Student: The target is a polymerase beta nucleotidyltransferase domain-containing protein from Halobacteroidaceae: MELKADKLITPDEISIVVNRLLTAYHPNTKSIYLFGSYAWGNPNEDSDLDIMVVLKEAQQNPHKRVVKGYKALRGIMTPTDLIVYTEEEYKKLLKDEFSLCNHIVKEGKKLYEC

The starting design is a 63-residue minibinder: RNFFDKERAYLPSYRILMILYYFEKKAEEAGIEFTMEDYDKGLDILDEMSDEEIDELFEEARQ

Modelled complex:
């Protein structure tokens, strides 16, 4: 696919992504965070939207959990990069102050919490 | 610290995304249009695979 966004991703587009993910993972979503350049950086026209989803329970193996999220974003043209953790993984990673997860929680933006 | 890109490379999400880009690149090289429907078919294919099959496909994709 050659369609690319030629402008910055808008708050309305972010809201659409969040709602799609909430619907897809319902009722298993604990929280959703925005990270990367749209949360703490200076995004440009080539920047993907960076989203971390924390699920209450595993339910599926790691790659299938991620595929479920990408399927939910079908049809929208917002380039999105997902990270999907279970709450168990999230809590473990959060203890490591140098982890990406820790950085996302400290510097990112919580978009949803159940 | 500045290893976030390396940490992301170990994530299942990075692997799935890179495999989908690999499918698109192979289609482009063959002169075939790779549409949103093809991305959806790719996701369905990946959804059926085991973790081992994903790892093998990712190794092919990163060549």
């Amino acid at each position: 696919m050659e369609l690319k966004a030629d402008k910055l991703i808008t708050p309305d587009e972010i809201s659409i992504v969040v709602n799609r993910l909430l619907t897809a993972y319902h009722p298993n979503t604990k929280s959703i965070y925005l990270f990367g350049s749209y949360a703490w950086g200076n995004p440009n026209e080539d920047s993907d939207l960076d989203i971390m989803v924390v699920l209450k329970e595993a339910q599926q193996n790691p790659h299938k959990r991620v595929v479920k999220g990408y399927k939910a974003l079908r049809g929208i043209m917002t380039p999105t990069d997902l990270i999907v953790y279970t709450e168990e993984e999230y809590k473990k990673l959060l203890k490591d102050e140098f982890s990406l997860c820790n950085h996302i929680v400290k510097e990112g933006k919580k978009l949803y919490e159940c | 610290r500045n290893f976030f890109d390396k940490e992301r490379a170990y994530l299942p999400s990075y692997r799935i995304l890179m495999i989908l880009y690999y499918f698109e690149k192979k289609a482009e090289e063959a002169g075939i249009e790779f549409t949103m429907e093809d991305y959806d078919k790719g996701l369905d294919i990946l959804d059926e695979m085991s973790d081992e099959e994903i790892d093998e496909l990712f190794e092919e994709a990163r060549q």

How does it sit?

Tutor: Every structure and binding outcome here is computed rather than measured. The binder's Phe4, Glu7 and Arg8 gather around target Leu100, with Arg8 also pairing with target Asp50 and Asp81. Its second helix lies against target Pro62, His63, Val66 and Val67. Its third offers aspartates to target Lys71 and Arg74, and its fourth meets target Asn61 and His63.

Student: What happens to predicted affinity with M49H+S50R?

Tutor: Predicted affinity falls. In the loop before helix 4, Met49 makes a backbone hydrogen bond to target His63, whereas His49 only grazes target Lys64. Arg50 finds no lasting partner, and binder Arg8 slips off target Leu100.

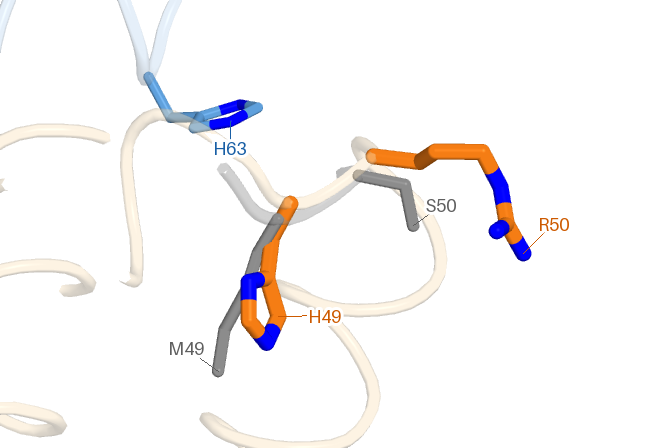
M49H+S50R near target His63, with old side chains gray, new ones orange and target residues blue. These views use one predicted model apiece and draw its polar contacts as dashes; the discussion ignores those that don't recur across predictions.

Student: Does I16S+L17Y+E24K show enhanced affinity over the running best?

Tutor: No, predicted affinity is greatly diminished. In helix 2, Ile16 originally rests against target His63, Val66 and Val67, Leu17 skims target Tyr70, and Glu24 bonds to the backbone of target Met1. The mutant cannot be placed reliably. Losing Ile16's nonpolar bulk is a plausible cause, but three substitutions share the result.

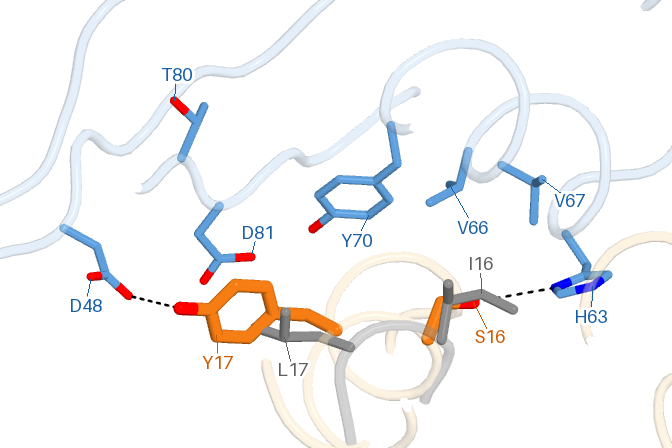
I16S and L17Y with target His63, Val66, Val67, Tyr70 and Asp81.

Student: How would L11F+Y21R change the interaction?

Tutor: It is expected to weaken it. The binder's loop residue Leu11 lies against target Ile83 and Tyr85; phenylalanine trades Tyr85 for Leu100, perhaps fitting less well. Arg21 adds a salt bridge to target Glu2, while binder Met49 loses its backbone bond.

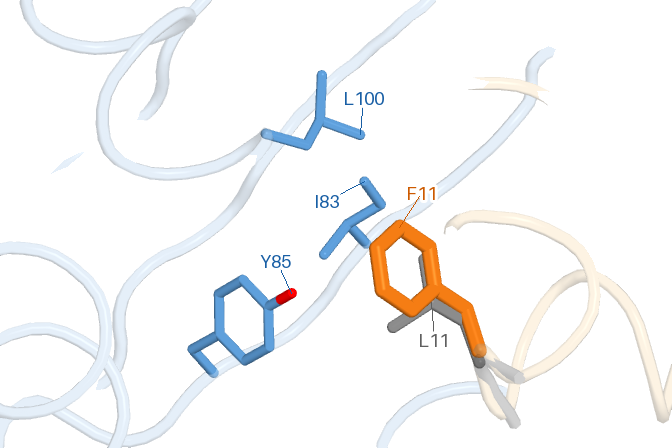
L11F among target Ile83, Tyr85 and Leu100.

Student: How does Y10A+D40N stack up against the running best?

Tutor: Ahead on predicted binding, so both substitutions carry forward. In helix 3, Asn40 replaces a salt bridge to target Arg74 with a backbone hydrogen bond, still leaning on that arginine. Binder Asp51 gains a bond to target Asn61. Position 10 has no stable contact either way, though either substitution could contribute.

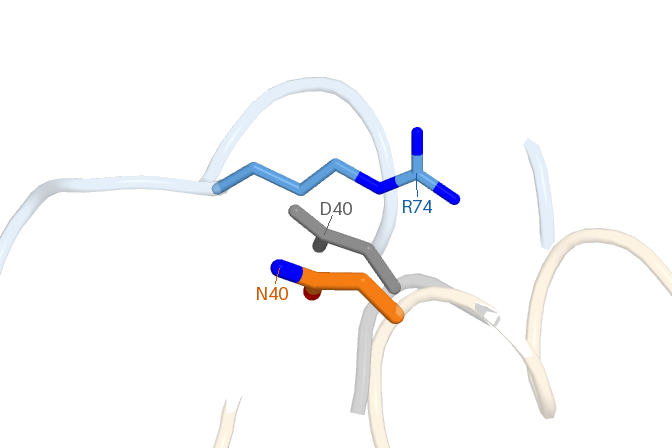
D40N beside target Arg74.

Student: Describe the change in predicted affinity from E7R+L46K.

Tutor: It falls sharply, and no dependable pose emerges. Binder Glu7 had bonded to the backbone of target Leu100, and Leu46 had brushed target Val67. Arginine cannot accept hydrogen bonds as glutamate does, and Lys46 may be repelled by the target helix's lysines, but both explanations are inferences.

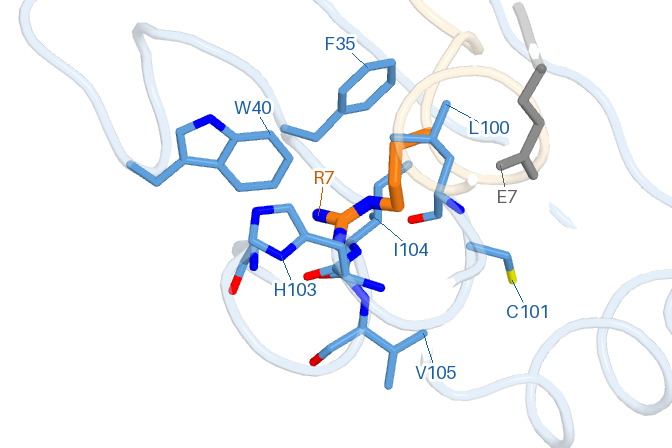
E7R laid onto the earlier pose, near target Leu100, Cys101 and His103.

Student: Is affinity enhanced with F34G+D47L?

Tutor: No, it is predicted to be much diminished. Leu47 in helix 3 touches target Lys64, Val67 and Lys71, but gives up aspartate's salt bridge to Lys71. Gly34 loses a faint contact with target Met1 and may loosen its loop. Binder Asn40 also loses its backbone bond.

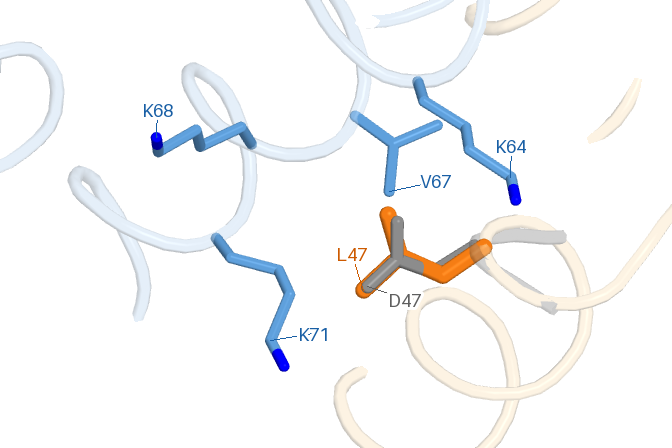
D47L with target Lys64, Val67, Lys68 and Lys71.

Student: What would S13T+F34I do to the interaction?

Tutor: It would weaken it, by prediction. In helix 2, Thr13 keeps serine's bond to the backbone of target Leu82, but shifts its packing from target Val66 to Tyr70 and Leu82, suggesting limited room. Ile34 loses the light touch on target Met1.

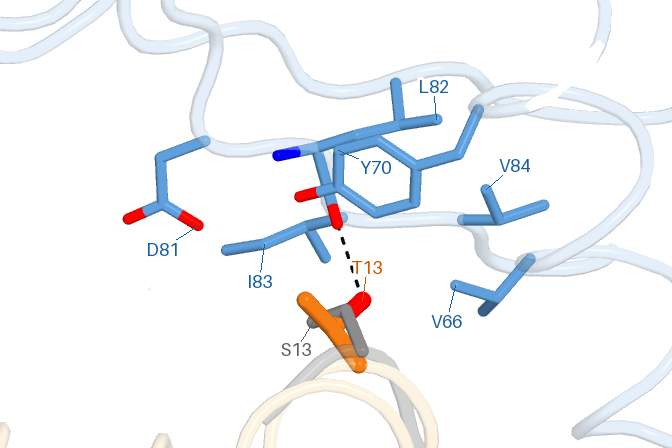
S13T near target Val66, Tyr70 and Leu82.

Student: Where does L11F+S13M+E24K stand against the running best?

Tutor: Behind it in modelled binding. Phe11 leaves target Ile83 and Tyr85 for Leu100, which binder Glu7 and Arg8 no longer press against. Met13 and Lys24 find new packing but forfeit bonds to the target backbone, at Leu82 and Met1 respectively.

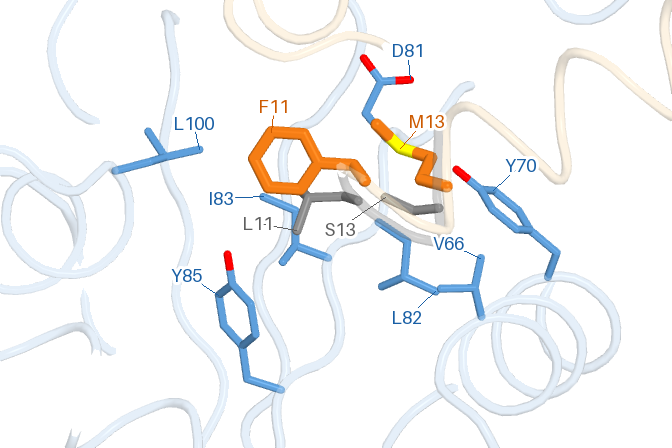
S13M and L11F with target Tyr70, Leu82, Ile83, Tyr85 and Leu100.

Student: How does predicted affinity respond to M18R+D55E?

Tutor: It holds steady, and the running best stays. These positions, in binder helices 2 and 4, make no persistent target contact before or after.

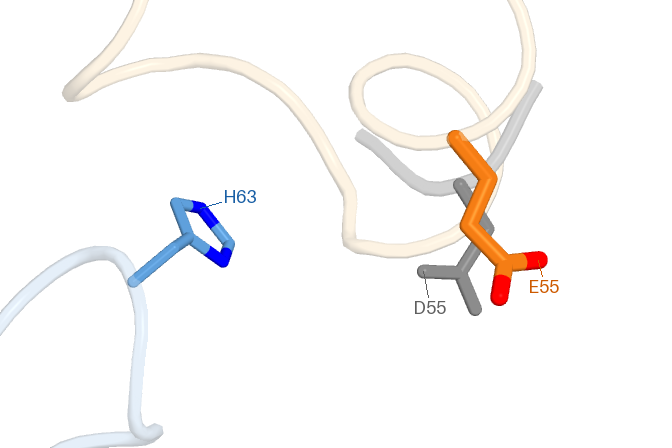
D55E with target His63.

Student: Does R15H+D51E enhance affinity?

Tutor: Yes, computed affinity is enhanced, and this becomes the running best. Arg15 in helix 2 had no stable partner, but His15 rests against target His63 and hydrogen bonds to it. From helix 4, the longer Glu51 keeps aspartate's bond to His63 and also reaches its backbone. Binder Met49 gains a backbone bond to target Lys64. Enclosing His63 more fully probably helps, though the credit cannot be divided.

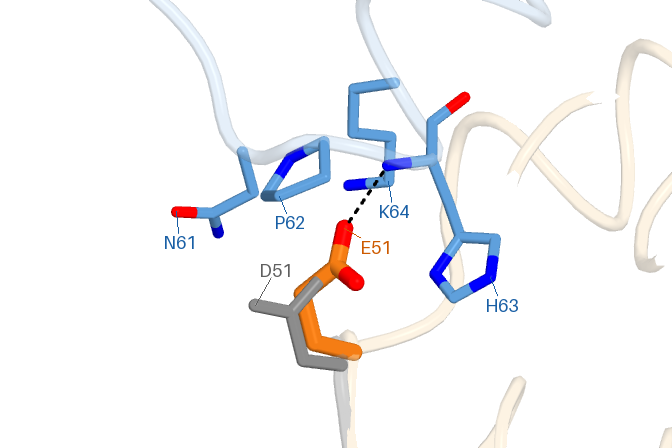
D51E beside target Asn61, Pro62, His63 and Lys64.

Student: How would F4T+S13L alter the interaction?

Tutor: It is predicted to weaken it severely, leaving the binder's placement uncertain. Threonine removes the Phe4 ring that covered target Ser99, Leu100 and His103. Leucine lacks Ser13's hydroxyl and may crowd the space by target Val66 and Leu82.

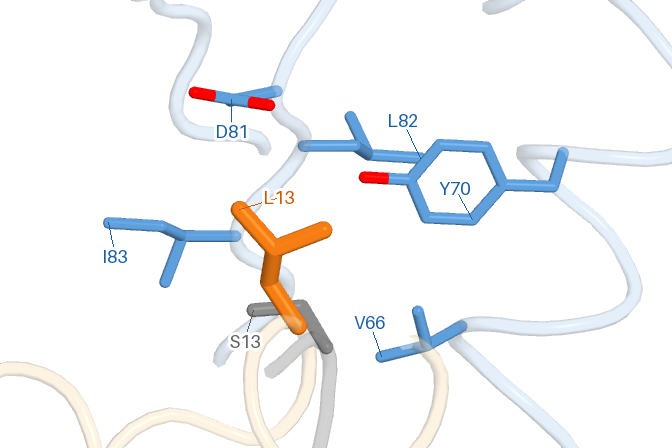
S13L among target Val66, Tyr70, Asp81 and Leu82.

Student: How does R1Q+A9R+D55M compare with the running best?

Tutor: It comes out ahead in predicted binding, and all three are kept. Binder positions 1 and 9 have no lasting target contact, and position 55 only grazes target His63, before and after. The contacts don't explain this gain.

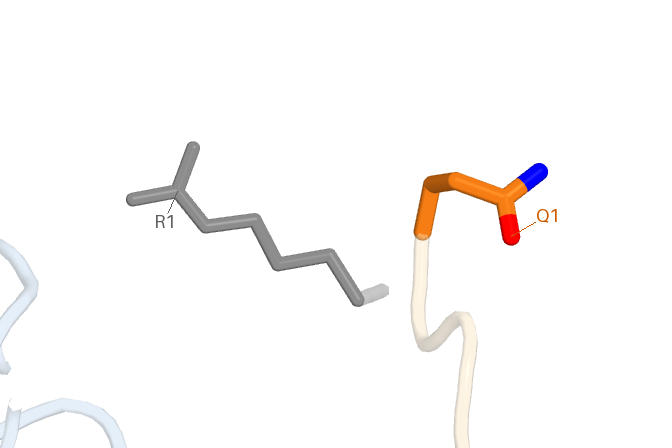
R1Q with the old binder laid onto the new pose and no target residue close enough to draw.

Student: What change in predicted affinity follows E7Q+E24L?

Tutor: Essentially none, so neither is adopted. Gln7 keeps the bond to target Leu100's backbone and adds one to Phe98's, though it stops packing against Leu100. Binder Leu24 and Phe34 both let go of target Met1. Gains may offset losses, or these contacts may matter little.

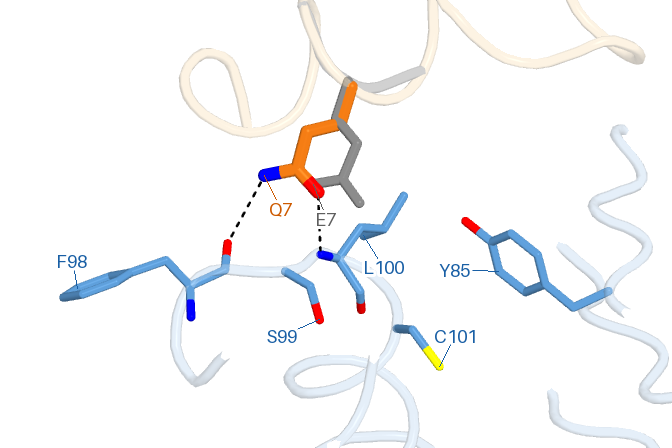
E7Q near target Phe98, Ser99 and Leu100.

Student: Does the E24I+L46R mutant show enhanced affinity?

Tutor: No, expected affinity is far lower, with no trustworthy pose. Ile24 cannot make glutamate's bond to target Met1, but the previous mutant tolerated that loss. Suspicion therefore falls on Arg46, which puts positive charge where leucine skimmed target Lys64 and Val67. That fits the L46K mutant too, although neither isolates the position.

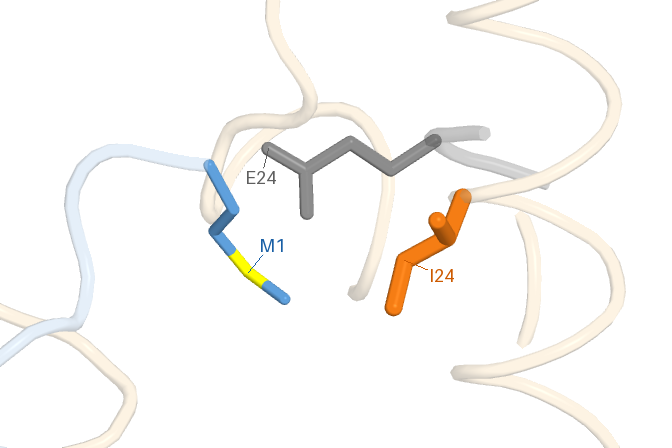
E24I laid onto the earlier pose, beside target Met1.

Student: How would R8H+E51H affect the interaction?

Tutor: The modelled interaction weakens. In helix 1, His8 still touches target Leu100 but loses Phe35 and the salt bridges to Asp50 and Asp81, presumably because histidine is shorter and mostly neutral. His51 merely brushes target Asn61 and His63, where glutamate made hydrogen bonds.

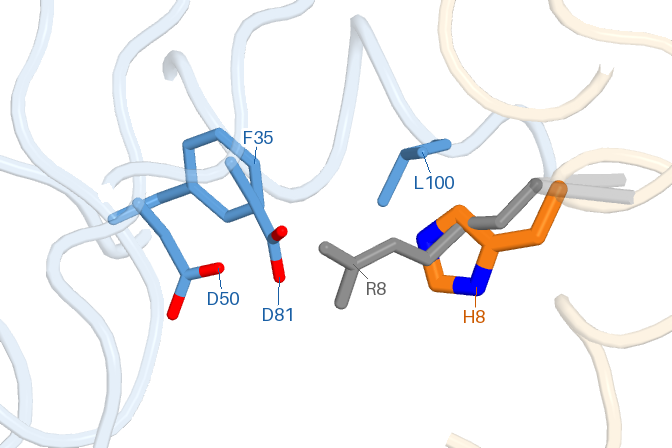
R8H with target Phe35, Asp50, Asp81 and Leu100.

Student: How does H15N+E24M+F34H stack up?

Tutor: Far behind the running best in predicted binding. Asn15 preserves histidine's contacts with target His63. Met24 touches target Met1 and Glu2, while His34 takes over the bond to Met1's backbone. Binder Glu51 loses its bond to the backbone of target His63, but the contacts hardly explain so large a drop.

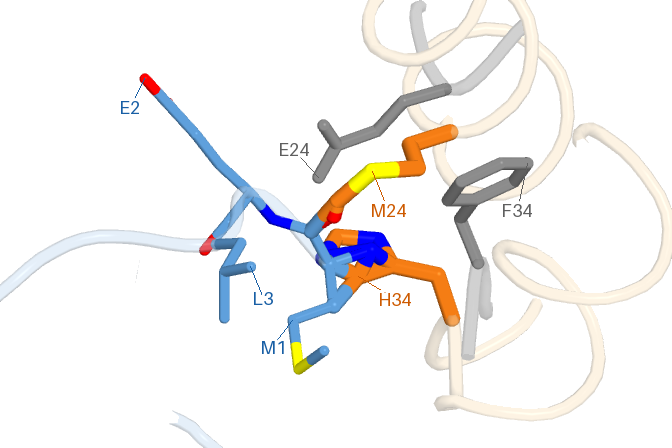
E24M and F34H near target Met1, Glu2 and Leu3.

Student: Which design is best overall?

Tutor: The one carrying R1Q+A9R+Y10A+R15H+D40N+D51E+D55M, with a confidently modelled interface and far better predicted binding than the start: QNFFDKERRALPSYHILMILYYFEKKAEEAGIEFTMEDYNKGLDILDEMSEEEIMELFEEARQ

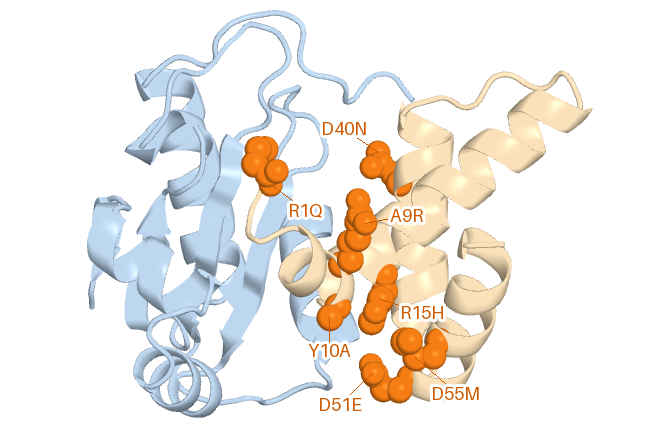
The final complex, target pale blue and binder pale orange, with side chains that differ from the start as orange spheres.

Student: What does this target want from a binder?

Tutor: The predictions favor surrounding target His63 with hydrogen-bonding partners, here binder His15 and Glu51. They favor a long positive side chain at binder position 8 for target Asp50 and Asp81, and an acid at 47 for target Lys71, while neutral Asn40 serves beside target Arg74. Binder Phe4, Leu11 and Ile16 supply nonpolar packing. A small serine at 13 and glutamate or glutamine at 7 engage the target backbone.

They disfavor mutants carrying extra bulk at binder position 13, phenylalanine at 11, positive charge at 7 or 46, or a replacement for Phe34. Since substitutions always come in groups here, each single-position preference remains an inference.